# Fitting a nanobody to a DUF5655 domain-containing protein

This largely helical site on a DUF5655 domain-containing protein from Balneolaceae posed a mixed chemical problem: a binder had to accommodate positively charged arginines, aromatic rings and nonpolar leucines together. All structures and outcomes were computed, with no experimental confirmation.

Target: MGTNEEALSTAIQKLRNNLSDIARVQEWADFMGYEDPKTFGEKFHQHYNVRPHRAMVYIRLKSVARYLRDPEDYSNHHIARVHSFPGEKALNNFTNYHTGYCPTDLKTMPEEQVHALLEKLGSKIRE

Starting nanobody: QVQLVESGGGLVQAGGSLRLSCAASGRTSDIEAMGWFRQAPGKERESVAAILLIVGTTHYADSVKGRFTISRDNSKNTVYLQMNSLKPEDTAVYYCAAKEEPESPEPEDYDYWGQGTQVTVSS

Predicted complex (target, then binder):
């Protein structure tokens, strides 16, 4: 119990390294060793000043944008798979819901615009 | 404990305009999104427009795109629905709704609802 705060400090990196396996807050809590997702959520909020869901959306969207803009030119099917989306439609719905942009738009817009969008989404997260 | 109060409904001729307002009060800091829904007699309630409050992303039903605009006054916790080029089929009770941050990434129902305001569009 005395080491839970150190475990929370690793939560963001744990998610980044496991985006293909962590789609829901309960799964994130499981990866962090929490039996009760409510306890994880409360301690996460105390540490990061946001609920886990908002942080998860931010981290996932940031990674999706990076993949979309990568010179390797990954397919949307591949991007969906590595980010725990069941398919390309789910990836498109995710980007459109949170940003108003489809994957093609996020790929092609100016870097400054993507940066500003991500800064707004992550503005309350205390890292 | 969020309270939502709508205003701005009424009777208008086809082709006219109305602006609905929704004022949110109480514990509003965790509200992720606000939106407008409508229900005509004998029909199911349907989503009209929504705004995500941090990024400002807006969403519209196909039937209102280009005619309705949702906006927010950040300093007042007020959301507006500007309704232009109104048609008789827009006649309905319009409800403001607010959604807290969910614990899951999937869409969930809205948590708080206003009492509704009647919009009637005559031909």
């Amino acid at each position: 119990m005395g080491t839970n705060e150190e475990a929370l400090s690793t939560a963001i990196q744990k998610l980044r390294n496991n985006l293909s396996d962590i789609a829901r807050v309960q799964e994130w809590a499981d990866f962090m060793g929490y039996e009760d997702p409510k306890t994880f959520g409360e301690k996460f909020h105390q540490h990061y000043n946001v609920r886990p869901h908002r942080a998860m959306v931010y981290i996932r969207l940031k990674s999706v944008a990076r993949y979309l803009r990568d010179p390797e030119d990954y397919s949307n099917h591949h991007i969906a798979r590595v980010h725990s989306f069941p398919g390309e439609k789910a990836l498109n719905n995710f980007t459109n819901y949170h940003t108003g942009y489809c994957p093609t738009d996020l790929k092609t817009m100016p870097e400054e615009q993507v940066h500003a969008l991500l800064e707004k989404l992550g503005s309350k997260i205390r890292e | 404990q969020v309270q939502l109060v709508e205003s701005g409904g009424g009777l208008v001729q086809a082709g006219g305009s109305l602006r609905l307002s929704c004022a949110a009060s109480g514990r509003t800091s965790d509200i992720e999104a606000m939106g407008w829904f409508r229900q005509a007699p004998g029909k199911e309630r349907e989503s009209v427009a929504a705004i995500l409050l941090i990024v400002g992303t807006t969403h519209y039903a196909d039937s209102v795109k280009g005619r309705f605009t949702i906006s927010r006054d950040n300093s007042k916790n007020t959301v507006y629905l500007q309704m232009n080029s109104l048609k008789p089929e827009d006649t309905a009770v319009y409800y403001c709704a607010a959604k807290e941050e969910p614990e899951s990434p999937e869409p969930e129902d809205y948590d708080y609802w206003g009492q509704g305001t009647q919009v009637t569009v005559s031909s």

Numbering ran sequentially along each chain, following no antibody scheme. Initially, the binder's Asp30 (CDR1) and Glu101 (CDR3) formed salt bridges with target Arg51 and Arg54, respectively, while CDR2 lay against target Tyr97, His98, Thr99 and Leu121. Each step modified the running best, and only improvements were carried forward.

## 1. Val55→Leu/Ser104→Gly

Summed up briefly, the prediction for Val55→Leu/Ser104→Gly was far better. In CDR2, Val55 had touched only target Leu121, whereas the longer leucine also reached Thr99, Leu117 and Lys120. In CDR3, Ser104 had grazed target His53, and glycine instead made a backbone hydrogen bond to target Tyr97.

The pose shifted too, bringing binder Glu100 into a salt bridge with target Arg51. Fuller nonpolar packing and a more pliable loop may both have helped. This became the running best.

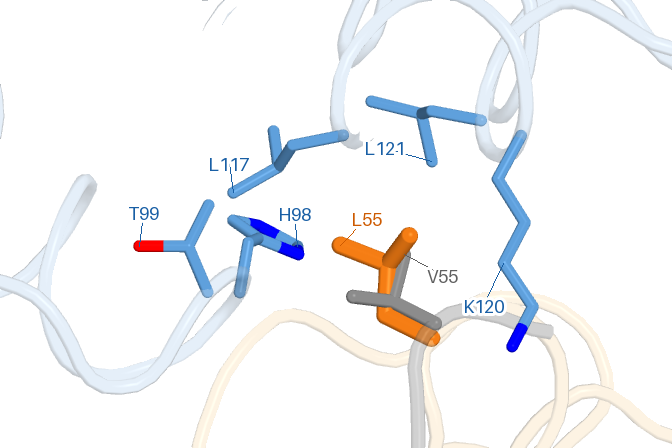
Val55→Leu, with the old side chain gray, the new one orange, and target residues including Thr99, Leu117, Lys120 and Leu121 blue. In every panel, a dashed line is a polar contact in that particular model; the discussion ignores those that don't recur across predictions.

## 2. Glu103→Thr/Pro105→Trp

Against the running best, Glu103→Thr/Pro105→Trp was predicted to bind far more weakly. Glu103 had hydrogen-bonded to target His53, and Pro105 had brushed target Tyr97. The variant could not be placed reliably, so disruption of CDR3 by the bulky indole or shorter threonine remained a guess.

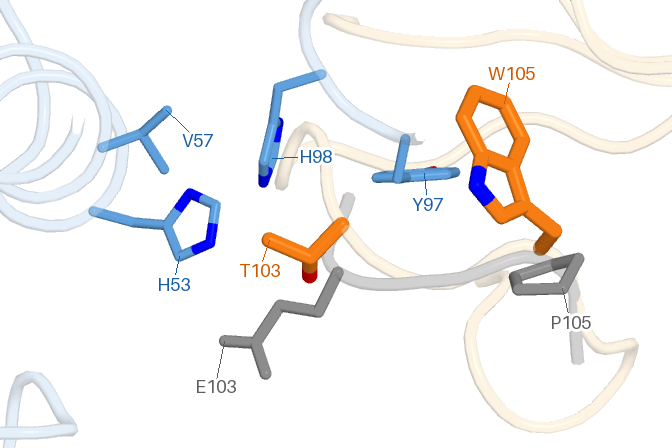
Glu103→Thr/Pro105→Trp laid onto the earlier pose, by target His53 and Tyr97.

## 3. Glu103→Asp/Asp109→Phe

The computed verdict on Glu103→Asp/Asp109→Phe was a gain. Position 103 traded its contact with target His53 for a backbone hydrogen bond to Tyr97, while position 109 had no lasting contact before or after. Binder Lys99 also gained a hydrogen bond to target Tyr97, and binder Pro102 settled against target His53. CDR3 seemed better seated, though neither swap could be credited alone. Both were kept.

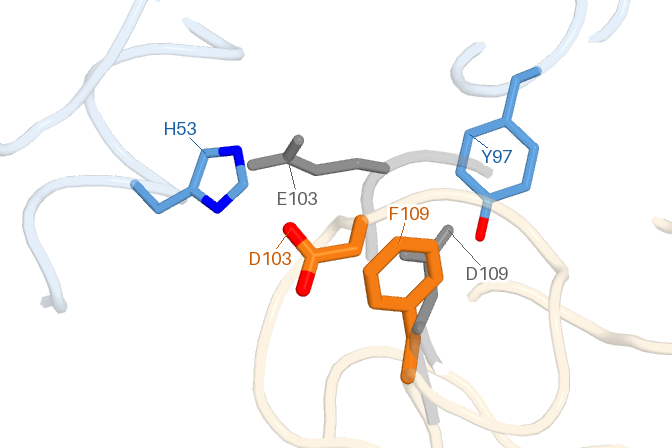
Glu103→Asp/Asp109→Phe, with target His53 and Tyr97.

## 4. Glu32→Asp/Glu100→Trp

With Glu32→Asp/Glu100→Trp, the binder was expected to bind far less avidly. Glu32 in CDR1 had paired with target Arg54, and Glu100 in CDR3 with target Arg51. No dependable pose emerged, but shortening one acid and removing the other plausibly compromised both salt bridges.

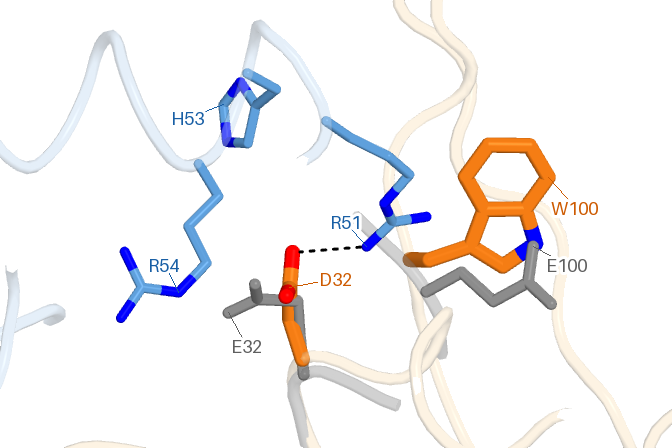
Glu32→Asp/Glu100→Trp, with target Arg51, His53 and Arg54.

## 5. Leu52→Met/Pro102→Tyr

After Leu52→Met/Pro102→Tyr, predicted binding was much looser. Leu52 in CDR2 had rested on target Tyr97 and His98, and Pro102 on the target helix bearing His53, Arg54 and Val57. The new contacts were uncertain. Flexible methionine and large tyrosine may have fitted these surfaces poorly.

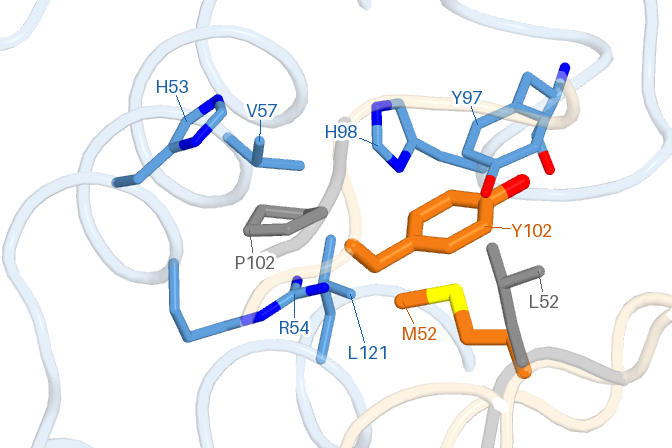
Leu52→Met/Pro102→Tyr laid onto the earlier pose, by target His53, Arg54, Tyr97 and His98.

## 6. Leu55→Gln/Glu100→Asp

In a word, the prediction for Leu55→Gln/Glu100→Asp was worse. Gln55 hydrogen-bonded to target Arg54 and the His98 backbone, but of leucine's packing partners it kept only Leu121. Asp100 lost the salt bridge to target Arg51, presumably for lack of reach. The new hydrogen bonds apparently did not repay these losses.

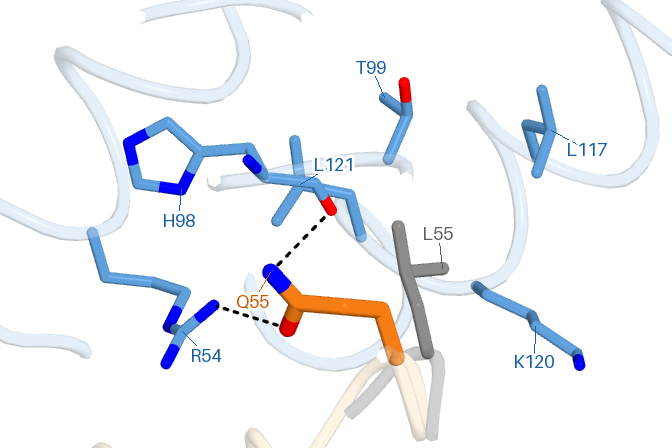
Leu55→Gln, with target Arg54, His98 and Leu121.

## 7. Glu100→Asp/Pro102→Met

Compared with the running best, Glu100→Asp/Pro102→Met was modelled as binding much more weakly. Its placement was unresolved. The shorter acid may again have missed target Arg51, while methionine lacked the ring that had restrained CDR3 and nestled against the target helix.

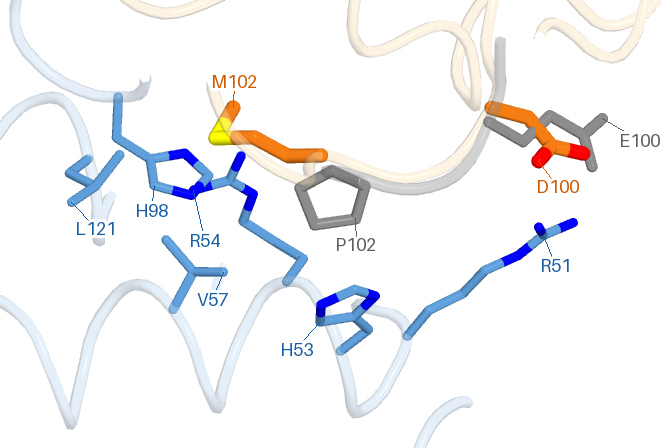
Glu100→Asp/Pro102→Met laid onto the earlier pose, by target Arg51, His53 and Val57.

## 8. Leu55→Gln/Pro102→Phe

Leu55→Gln/Pro102→Phe came back as a large predicted loss, without a trustworthy pose. A polar amide by target Leu117 and Leu121, together with a bulky ring by target His53, could have spoiled both packing patches.

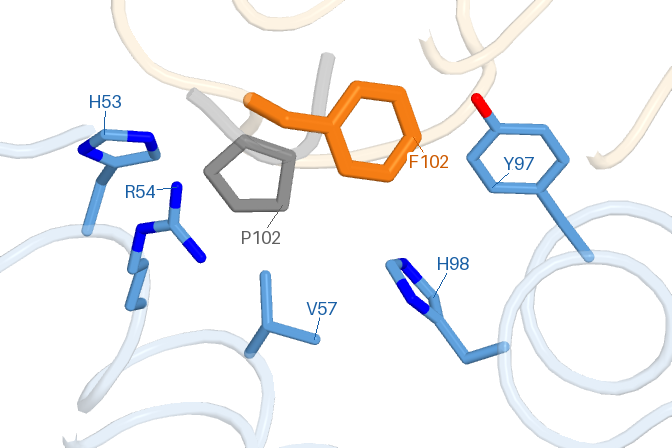
Pro102→Phe, with target His53, Arg54 and Val57.

## 9. Thr57→Val/Glu101→Arg

With Thr57→Val/Glu101→Arg, expected affinity fell sharply. Binder Thr57 had hydrogen-bonded to the backbone of target His98, and binder Glu101 had paired with target Arg51. The variant's contacts could not be assigned. Repulsion between arginines was a plausible cause, although this step did not separate the swaps.

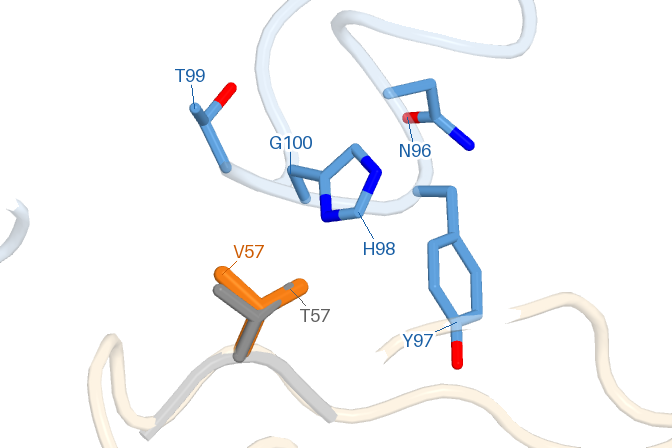
Thr57→Val laid onto the earlier pose, by target His98 and Thr99.

## 10. Thr57→Trp/Gly104→Leu

After Thr57→Trp/Gly104→Leu, the binder was predicted to hold far more loosely. Thr57 had sat against target His98 and Thr99, and Gly104 had skimmed target Tyr97. Enlarging both small residues may have crowded this stretch, but there was no reliable pose to check.

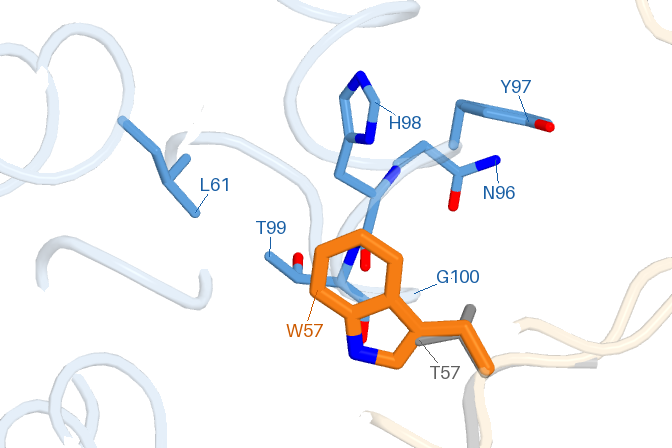
Thr57→Trp laid onto the earlier pose, by target Tyr97, His98 and Thr99.

## 11. Glu32→Trp/Gly104→Ser

In short, Glu32→Trp/Gly104→Ser was computed to be far worse, and its pose was uncertain. Tryptophan removed the acid facing target Arg54, while serine reduced backbone freedom near target Tyr97. The starting design had accommodated Ser104, though it too had fared much worse, so either swap could have contributed.

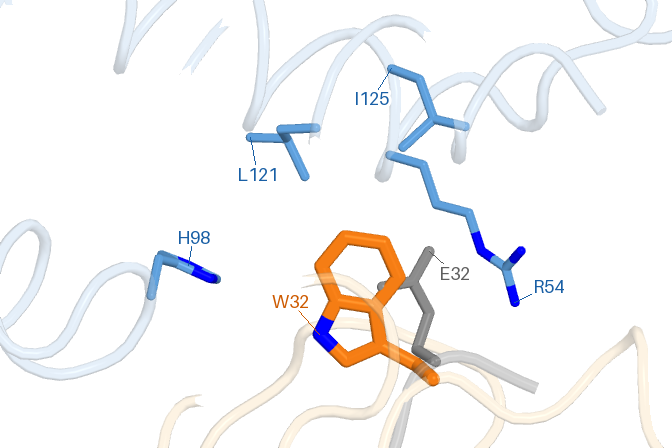
Glu32→Trp, with target Arg54, His98 and Leu121.

## 12. Glu32→Leu/Leu52→Tyr

Set beside the running best, Glu32→Leu/Leu52→Tyr had far weaker predicted binding. Leucine could not replace the salt bridge to target Arg54, and tyrosine may have been too large against target Tyr97 and His98. No convincing complex was available to test either idea.

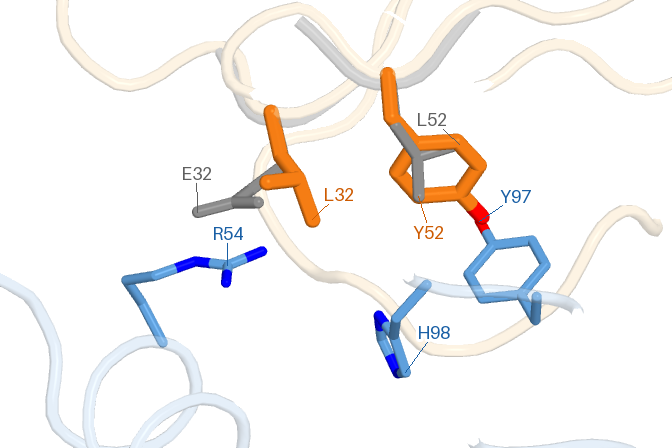
Glu32→Leu/Leu52→Tyr laid onto the earlier pose, by target Arg54, Tyr97 and His98.

## 13. Glu101→Gly/Pro102→Asp

The computed verdict on Glu101→Gly/Pro102→Asp was a heavy loss. Gly101 gave up the salt bridge to target Arg51. Asp102 still touched target His53 and made a backbone hydrogen bond to it, but left Arg54 and Val57. Binder Asp103 and Pro105 also lost their contacts with target Tyr97, suggesting that the disturbance spread along CDR3.

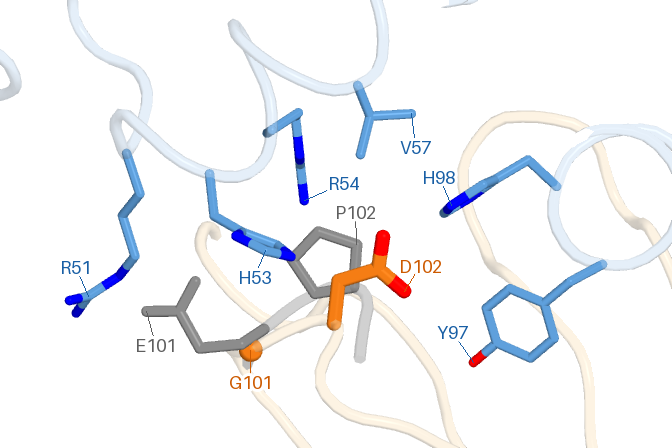
Glu101→Gly/Pro102→Asp, with target Arg51, His53, Arg54 and Tyr97.

## 14. Pro102→Ser/Pro105→Ile

With Pro102→Ser/Pro105→Ile, the binder was expected to bind much less avidly and could not be positioned with confidence. Pro102 had lain against the target's His53 helix, and Pro105 against its Tyr97. Because proline restricts the backbone, replacing both may have cost loop shape as well as packing.

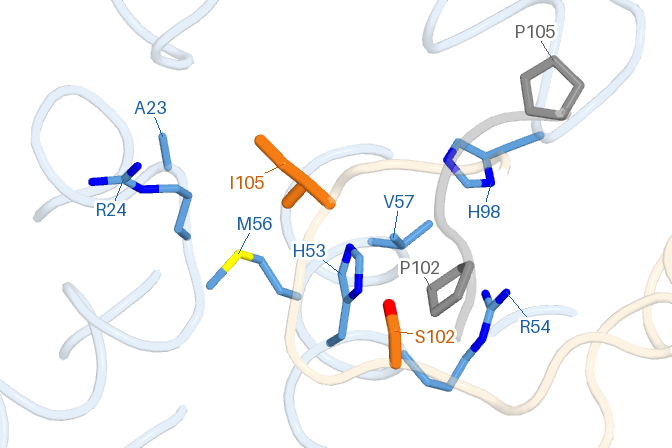
Pro102→Ser/Pro105→Ile laid onto the earlier pose, by target Arg24, His53 and Val57.

## 15. Leu55→Ile/Pro102→Ile

After Leu55→Ile/Pro102→Ile, modelled binding was far looser. Ile55 kept target Leu117 and Leu121 and made a backbone hydrogen bond to Lys120, but lost Thr99. Ile102 replaced proline's packing with only a backbone hydrogen bond to target His53. The salt bridge between binder Glu32 and target Arg54 also vanished. Both positions stayed nonpolar, so shape seemed to matter.

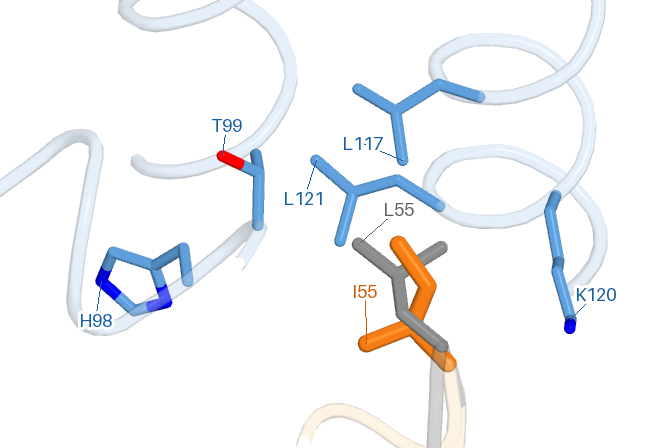
Leu55→Ile, with target Thr99, Leu117, Lys120 and Leu121.

## 16. Leu52→Phe/Pro105→Asn

Put simply, the prediction for Leu52→Phe/Pro105→Asn was much worse. Both original residues had leaned on target Tyr97. A rigid phenyl group and a polar amide perhaps suited that ring less well, though the new arrangement remained undetermined.

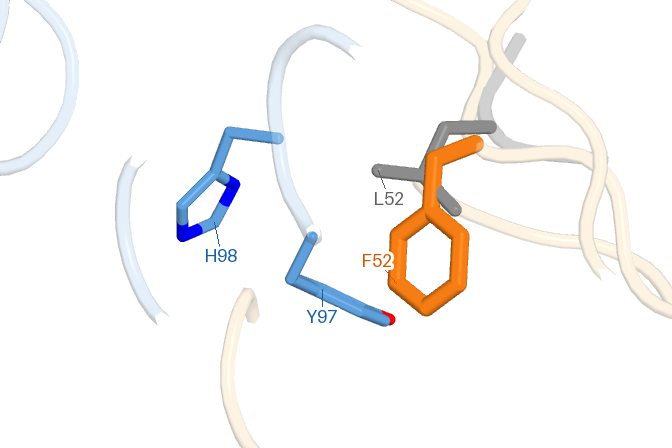
Leu52→Phe laid onto the earlier pose, by target Tyr97 and His98.

## 17. Ile31→Thr/Thr57→Val

Against the running best, Ile31→Thr/Thr57→Val was predicted to bind more tightly. Position 31 in CDR1 made no persistent contact in either form. Binder Val57, with a methyl in place of threonine's hydroxyl, stayed against target Thr99 but lost the hydrogen bond to His98.

These contacts did not explain the gain. Still, valine's acceptance here pointed to Glu101→Arg as the likelier problem in step 9. This variant became the running best.

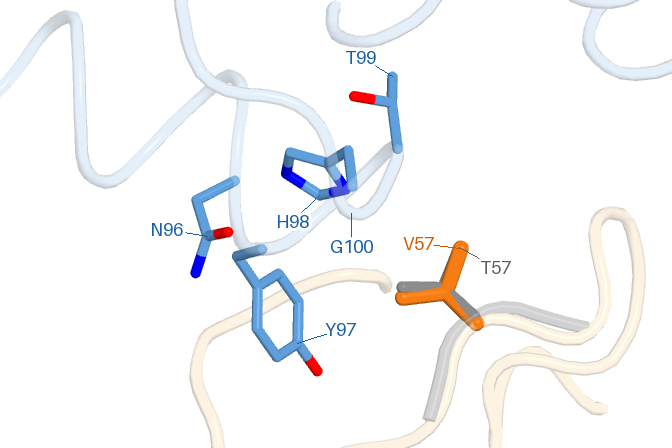
Thr57→Val, with target His98 and Thr99.

## 18. Ile54→Leu/Asp103→Lys

Ile54→Leu/Asp103→Lys returned a large predicted loss. Ile54 in CDR2 had touched target Arg54, Lys120 and Leu121, while Asp103 had hydrogen-bonded to target His53 and, through a backbone contact, Tyr97. No credible pose remained. Altered branching, or positive charge near an already basic surface, could have been responsible.

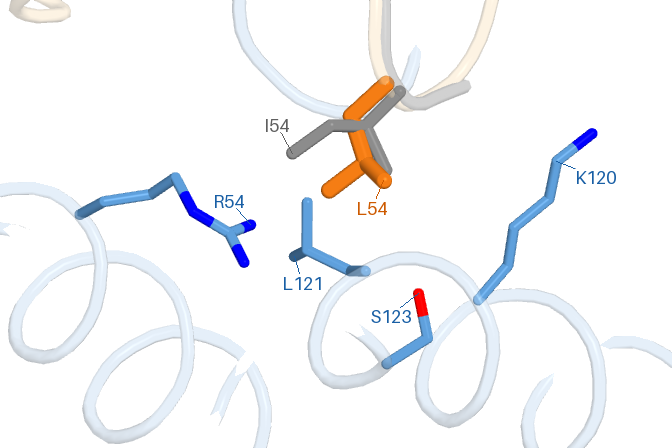
Ile54→Leu laid onto the earlier pose, by target Arg54, Lys120 and Leu121.

## The best design

The design from step 17 was the overall best, predicted to be far better than the start and modelled with a confident interface. It carried Ile31→Thr/Val55→Leu/Thr57→Val/Glu103→Asp/Ser104→Gly/Asp109→Phe.

Final nanobody: QVQLVESGGGLVQAGGSLRLSCAASGRTSDTEAMGWFRQAPGKERESVAAILLILGVTHYADSVKGRFTISRDNSKNTVYLQMNSLKPEDTAVYYCAAKEEPDGPEPEFYDYWGQGTQVTVSS

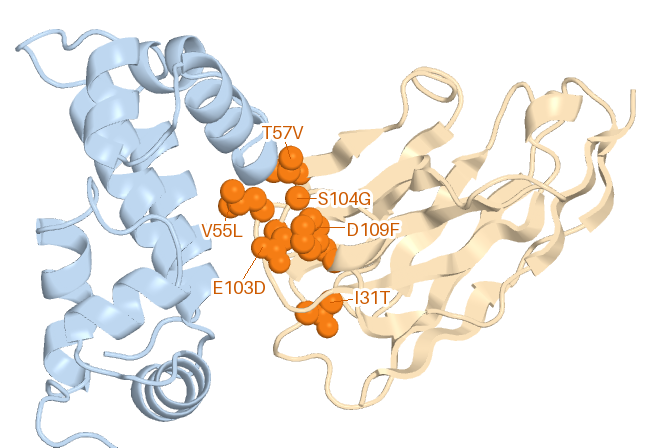
The final complex, with the target pale blue, the binder pale orange and side chains differing from the start as orange spheres.

## What this target wanted

Swaps always came in pairs, so preferences at single positions were inferences. The predictions favored glutamates long enough to reach the target's arginines: binder Glu32 for Arg54, and binder Glu100 and Glu101 for Arg51.

In CDR2 they favored aliphatic side chains of particular shapes: Leu52 against target Tyr97, Ile54 and Leu55 around target Leu121, and compact Val57 against target Thr99. In CDR3 they favored Pro102 on the target helix, followed by hydrogen-bonding Asp103, small Gly104 and Pro105 near target Tyr97.

They disfavored shortening, removing or reversing the acids that met the arginines, adding aromatic bulk at binder positions 52 or 57, and trading Leu55's packing for hydrogen bonds. Every variant that replaced binder Pro102 was predicted to be far worse.